# Side-chain changes in a nanobody against TusA

The target is TusA, a small bacterial sulfurtransferase.

Target sequence: MQNNPEKNEIMYDDTLDCTGLYCPVPIFETRKKIDDMESGKILKLIADDPASEEDIGAWSKTTGNKLLKIEKDRDRFIFYIRKS

Starting nanobody (VHH): QVQLVESGGGMVQPGGSLRLSCAASGFTIRRWLMSWVRRAPGKGPEWVSYIEPVGDDTDYADSVKGRFTISRDNAKNTLYLQMNSLKPEDTALYYCARESLTEKPGDYDIWGQGTQVTVSS

Backbone model:
């Protein structure tokens, strides 16, 4: 088994910017976007509602889409979600 | 600079328990999907368990479900695998791994060196 210590590739196939939107709107927009994506594709979701981290985590659990990574940039979250 | 180091393996009798640890440096494990993968002698890698960032969503391979528990300690930046009711078929080199941001499930970009678990009478 070999480590791949660096991949300098584009890590997402589509983006959705939900900044300025409040619960539950980011969840609805994410569901609509993911529903239009092909299985295996990765969505970069940007949100600044403080509830988004918990809400997206719960949404990924109930829908089976995989939350791969979260970044936090000041008051914004960036989620990388792979459609199952 | 990014590193995963497994520890806690050893020899144990069937029915016994072990807790594996995986210390991460250079990145924050809470923010990534993290997995345990094992490699039995003469076999390819077998996925054991994962834990998602935030929300603590977990899943397990059928062969270990109900016996193994994945967890993490964010303050120590450390991933754990509690292994109970161990069986000889659990004998393997156990790795923790970080899931790549790619379309391929089970594609890992960082692995540790592994810690050996041996279950025998």

The site centres on TusA's strand from Lys66 to Ile70, where leucines sit among lysines. Helical Glu53, Ser60 and Lys61 border it, as do strand residues Lys41, Tyr80 and Arg82. Numbering is sequential along each chain and follows no antibody scheme. All structures and binding effects here are computed, not measured in a laboratory.

Each candidate modifies the template, meaning the best design so far.

## p.Leu101Trp

In CDR3, p.Leu101Trp is predicted to be strongly deleterious. The template's leucine rests against target Leu68, Lys69 and Tyr80, whereas tryptophan yields no reliable binding arrangement. The indole is probably too large for this space, and leucine stays.

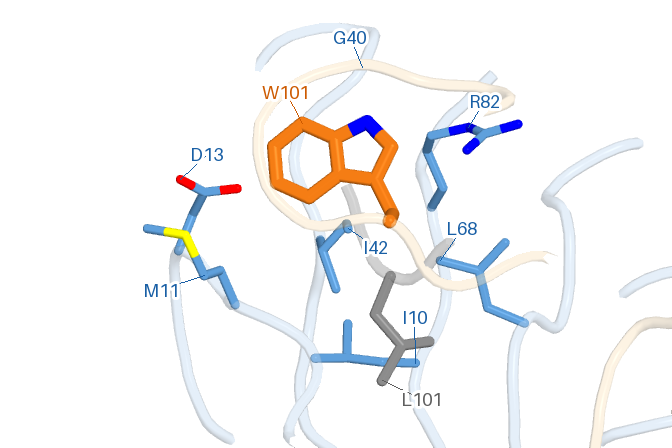
Binder p.Leu101Trp, with the old side chain gray, the new one orange, and target residues including Ile42, Leu68 and Arg82 blue. Throughout, dashed lines are the polar contacts of just the one model drawn; the discussion ignores those that don't recur across predictions.

## p.Leu33Ile and p.Tyr50Arg

Together, p.Leu33Ile and p.Tyr50Arg are expected to hurt severely. CDR1's Leu33 lies against target Leu68 and pairs with its backbone, while CDR2's Tyr50 hydrogen-bonds to target Lys66. The candidate cannot be placed with confidence and is dropped. Arginine may repel the lysine, or isoleucine's branching may disturb the backbone pairing.

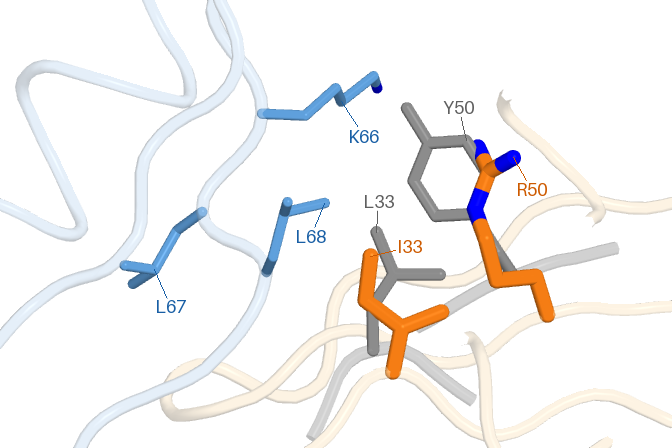
Binder p.Leu33Ile and p.Tyr50Arg beside target Lys66, Leu67 and Leu68.

## p.Tyr50Asn and p.Asp109Ile

The combination of p.Tyr50Asn and p.Asp109Ile is predicted to be deleterious, so the template stands. The modelled complex becomes uncertain. Since CDR3's Asp109 has no consistent partner in the template, the likelier cause is that asparagine cannot reach target Lys66 as tyrosine does.

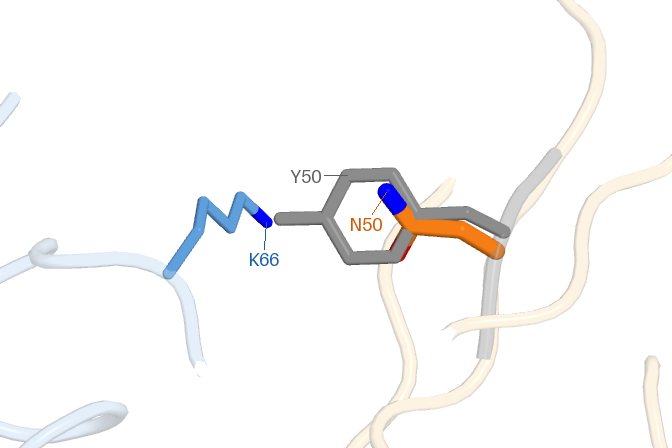
Binder p.Tyr50Asn with target Lys66.

## p.Arg30Phe and p.Leu33Asp

A strongly deleterious effect is predicted for p.Arg30Phe with p.Leu33Asp, both in CDR1. Phenylalanine cannot keep arginine's salt bridge to target Glu53, and aspartate would put a charge against hydrophobic target Leu68. Either could explain why no dependable complex emerges, and neither is kept.

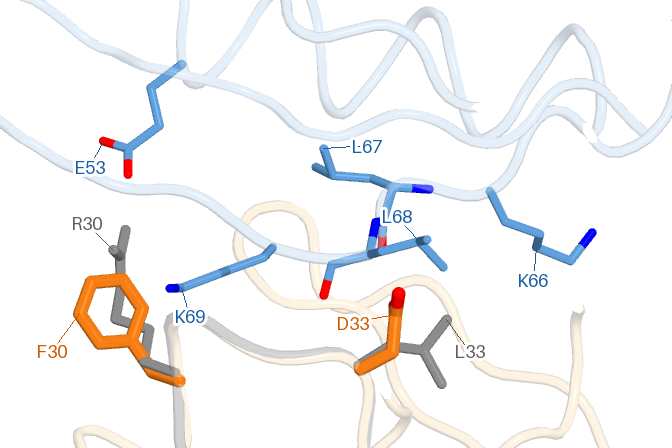
Binder p.Arg30Phe and p.Leu33Asp, overlaid on the template's pose, near target Glu53 and Leu68.

## p.Arg31Ile and p.Thr102Phe

Pairing p.Arg31Ile with p.Thr102Phe is expected to hurt greatly, and the pair is set aside. In the template, binder Arg31 and Thr102 make backbone hydrogen bonds with target Ile70 and Arg82, respectively. Branched or bulky replacements might distort that geometry, but the candidate's placement is too uncertain to tell.

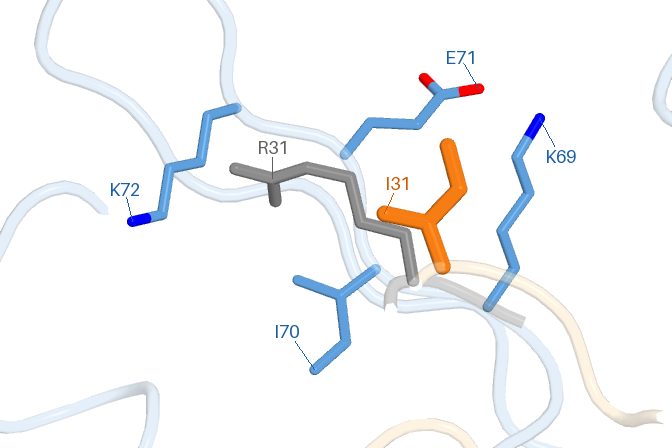
Binder p.Arg31Ile alongside target Lys69 through Lys72.

## p.Glu52Ala

The CDR2 change p.Glu52Ala is predicted to be strongly beneficial. Glutamate hydrogen-bonds to target Ser60 and presses against target Lys66 and Leu67, whereas alanine only grazes Leu67. Target Lys66 gains packing from binder Leu33 and a salt bridge from binder Asp57. Elsewhere, binder Asp109 reaches target Asn8, and binder Pro53 loses target Leu68.

Burying a long, charged side chain here plausibly costs more than its hydrogen bond returns, and removing it may let its neighbours settle. This candidate becomes the template.

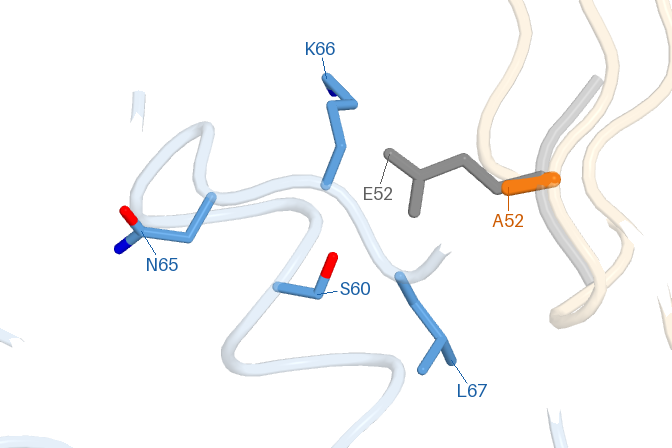
Binder p.Glu52Ala facing target Ser60, Lys66 and Leu67.

## p.Leu101Phe

On the new template, p.Leu101Phe is expected to hurt. Phenylalanine keeps leucine's contacts with target Leu68 and Lys69 and adds target Ile10, while binder Asp109 loses its packing against target Asn8. The ring may fit only by displacing CDR3, so added contact need not mean a better fit. Leucine remains.

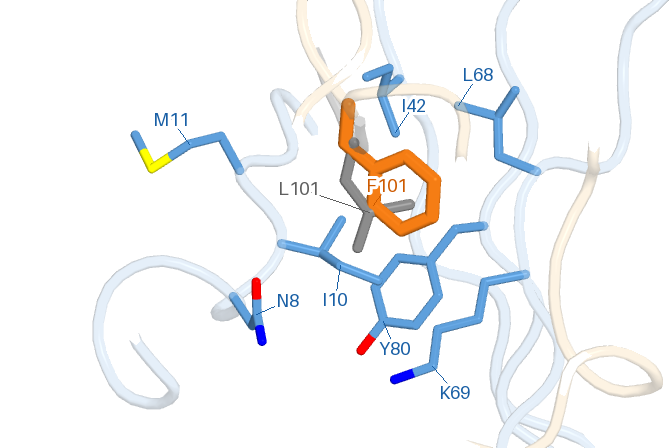
Binder p.Leu101Phe among target Ile10, Leu68, Lys69 and Tyr80.

## p.Lys104Gln

The prediction for p.Lys104Gln is neutral. Either side chain at this CDR3 position merely brushes target Arg82, which suggests that its charge matters little. The template keeps lysine.

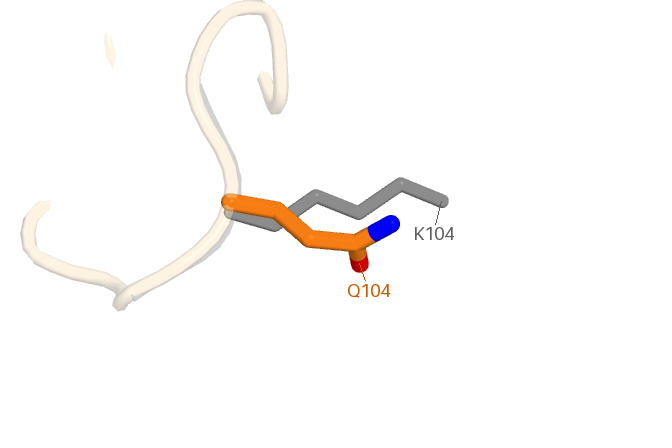
Binder p.Lys104Gln, with no target residue close enough to draw.

## p.Pro53Gln and p.Glu103Trp

Combining p.Pro53Gln and p.Glu103Trp is predicted to be highly deleterious. Binder Pro53 sits against target Leu67 and Ile70, while binder Glu103 lies over target Gly40 and Lys41, forming a salt bridge with the latter. Losing that bridge or crowding the central strand could explain the lack of a credible complex. Both changes are discarded.

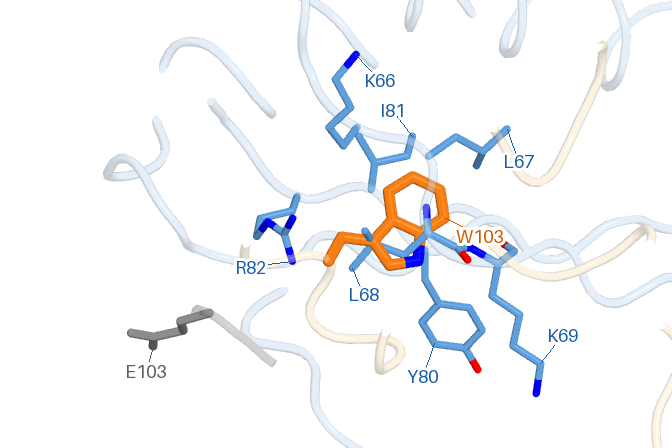
Binder p.Glu103Trp, superimposed on the template's pose, with target residues including Leu68, Tyr80 and Arg82.

## p.Trp32Glu

In CDR1, p.Trp32Glu is expected to hurt. Glutamate preserves tryptophan's contact with target Lys69 and even adds a salt bridge. A broad ring covering the lysine's hydrocarbon stem may be worth more than a charge pair that competes with water. Tryptophan is retained.

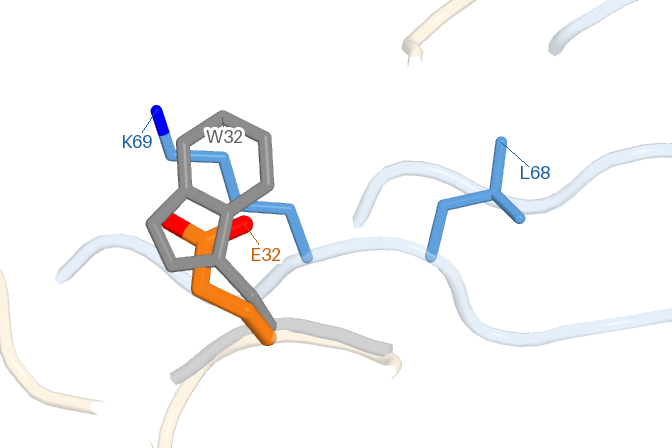
Binder p.Trp32Glu next to target Leu68 and Lys69.

## p.Ala52Leu and p.Asp109Thr

The candidate with p.Ala52Leu and p.Asp109Thr is predicted to be strongly deleterious and goes no further. In the template, binder Ala52 skims target Leu67, while binder Asp109 meets target Asn8 and the backbone of target Asn4. The new complex is unreliable. Renewed crowding at position 52 would fit alanine's advantage over glutamate, although threonine may contribute.

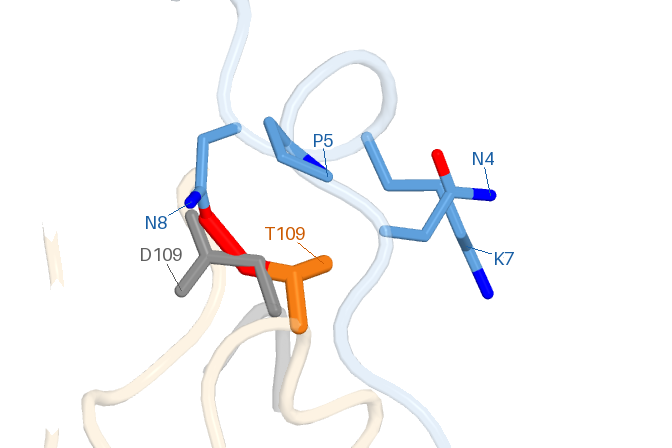
Binder p.Asp109Thr near target Asn4, Lys7 and Asn8.

## p.Arg30His and p.Val54Thr

Taken together, p.Arg30His and p.Val54Thr are predicted to be neutral, leaving the template as it is. Histidine gives up the salt bridge to target Glu53, and threonine makes only glancing contact where valine packs against target Gly57 and Leu67. Binder Asp109 also loses target Asn4 and Asn8. The contacts do not explain why these losses are tolerated.

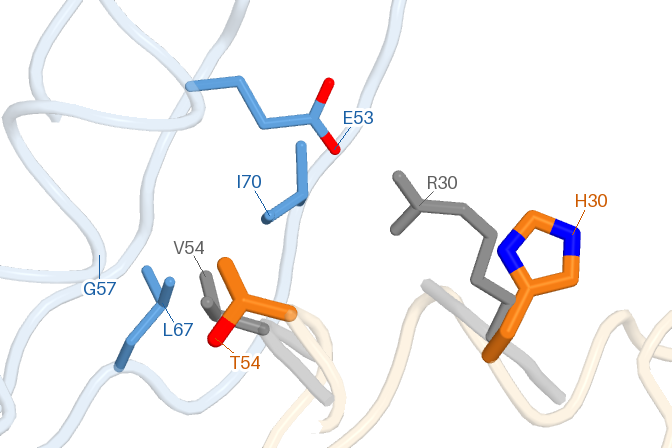
Binder p.Arg30His and p.Val54Thr with target Glu53, Gly57, Leu67 and Ile70.

## p.Arg31Asn and p.Leu101Val

Introducing p.Arg31Asn with p.Leu101Val is expected to help. Asparagine preserves the backbone hydrogen bond to target Ile70. Valine keeps target Leu68 and Lys69 and adds target Ile10 and Tyr80, although binder Leu33 loses target Lys66 and binder Asp109 loses its hold on target Asn4 and Asn8.

A compact side chain may seat better in this hydrophobic patch, consistent with the aromatic results at position 101, but neither change is tested alone. Both enter the template.

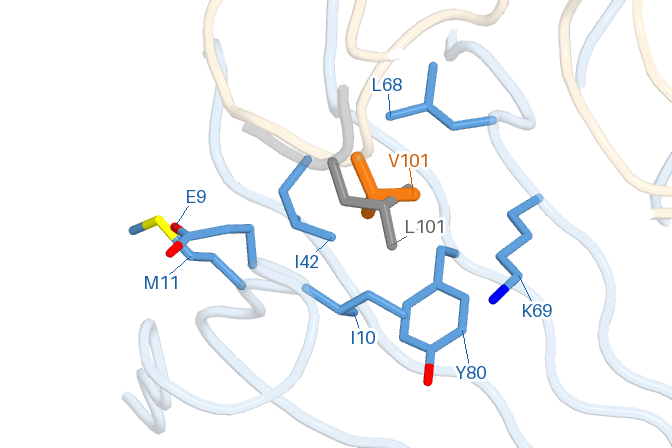
Binder p.Leu101Val among target Ile10, Ile42, Leu68 and Tyr80.

## p.Trp32Asp and p.Val54Arg

A deleterious result is predicted for p.Trp32Asp with p.Val54Arg. Aspartate trades tryptophan's packing on target Lys69 for a salt bridge. Arginine keeps target Glu53 and Ile70 but exchanges target Gly57 for Glu54. Binder Val2 gains target Pro5, and binder Val101 bonds to the backbone of target Met11, yet binder Arg98 now approaches the like-charged target Lys69. That repulsion or the missing ring may outweigh the gains, and the template is unchanged.

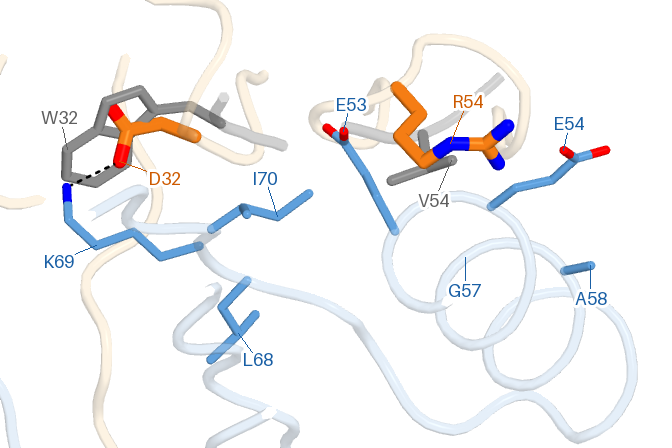
Binder p.Trp32Asp and p.Val54Arg with target Glu53, Glu54, Lys69 and Ile70.

## p.Asn31Ser

The change p.Asn31Ser is expected to make little difference. Serine retains the backbone pairing with target Ile70 and adds a hydrogen bond to that residue's main chain, perhaps only replacing a bond to water. Asparagine stays.

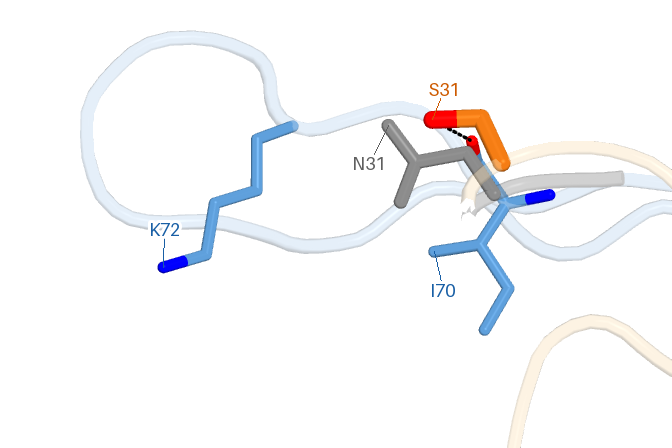
Binder p.Asn31Ser beside target Ile70 and Lys72.

## p.Arg30Tyr and p.Pro53Ala

Jointly, p.Arg30Tyr and p.Pro53Ala are predicted to be beneficial, and both are carried forward. Tyrosine replaces the salt bridge to target Glu53 with a hydrogen bond and packing, and removes a positive charge near target Lys72. Alanine contacts target Leu67 and Lys69, where proline meets Leu67 and Ile70. It also pairs with the Leu67 backbone, plausibly through the amide hydrogen that proline lacks.

Binder Asn31 gains packing on target Ile70, and binder Val101 gains target Ile42 and a backbone bond to target Met11. In exchange, CDR2 loses Val54's contact with target Gly57, Asp56's backbone bond to target Lys61 and Asp57's salt bridge to target Lys66.

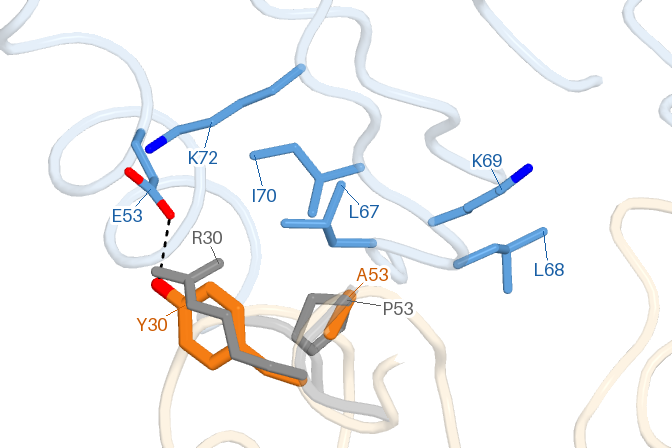
Binder p.Arg30Tyr and p.Pro53Ala with target Glu53, Leu67, Lys69 and Lys72.

## p.Asp56Asn and p.Asp109Glu

The changes p.Asp56Asn and p.Asp109Glu are expected to hurt and are not adopted. Asparagine reduces a salt bridge with target Lys61 to a hydrogen bond. Glutamate contacts target Lys7 and the backbone of target Asn4, where aspartate scarcely engages. The lost charge pair is a plausible cause, though it is not isolated.

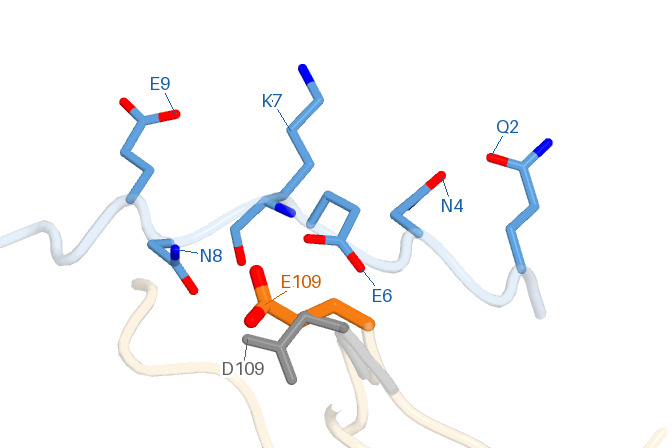
Binder p.Asp109Glu near target Asn4, Lys7 and Asn8.

## p.Ala53Pro and p.Glu103Ser

With p.Ala53Pro and p.Glu103Ser, the predicted effect is deleterious, so the template holds. Proline touches more of the central strand, and binder Asp57 regains its bridge to target Lys66, but the backbone bond to target Leu67 disappears. Serine forfeits glutamate's packing and its salt bridge to target Lys41, only grazing target Arg82. Either change could be responsible.

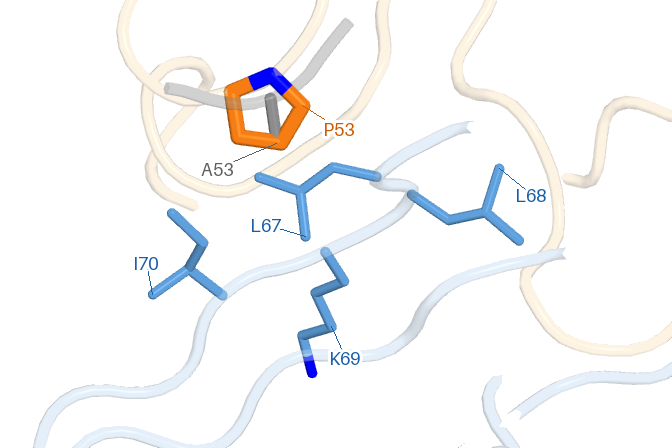
Binder p.Ala53Pro against target Leu67 through Ile70.

## The resulting design and what TusA favors

The best design overall carries p.Arg30Tyr, p.Arg31Asn, p.Glu52Ala, p.Pro53Ala and p.Leu101Val. It is predicted to be far better than the start, and its interface is modelled with confidence.

Final sequence: QVQLVESGGGMVQPGGSLRLSCAASGFTIYNWLMSWVRRAPGKGPEWVSYIAAVGDDTDYADSVKGRFTISRDNAKNTLYLQMNSLKPEDTALYYCARESVTEKPGDYDIWGQGTQVTVSS

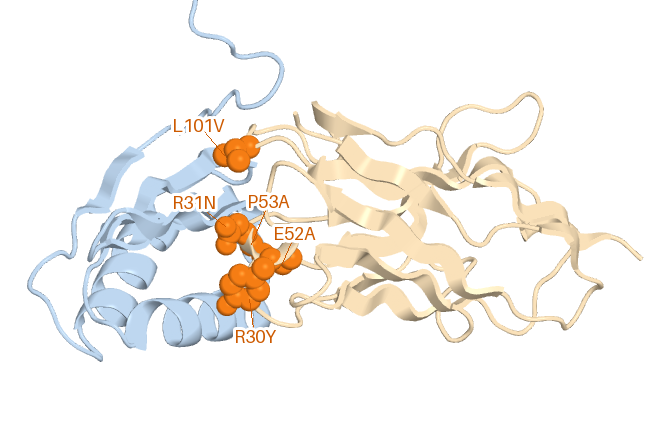
The whole final complex, with the target pale blue, the binder pale orange and side chains that differ from the start as orange spheres.

The predictions favor a binder that meets TusA backbone to backbone, with binder positions 31, 33 and 53 bonding to target Ile70, Leu68 and Leu67, and position 101 to target Met11. Alanine at binder position 52 has the clearest individual support. Alanine at 53, tyrosine at 30 and a compact valine at 101 are favored within paired changes, while position 31 accepts asparagine or serine.

Around this core, the favored binder lays Trp32 and Tyr50 against target Lys69 and Lys66, and Leu33 against target Leu68. Its acidic Asp56, Glu99 and Glu103 pair with target Lys61, Arg82 and Lys41.

The predictions argue against long side chains at binder position 52, aromatic rings at 101 and acids in place of Trp32. Replacing binder Leu33, Tyr50, Asp56 or Glu103 also looks risky, though that evidence comes only from combined changes. On this surface, a close fit is expected to count for more than simply adding another salt bridge or hydrogen bond.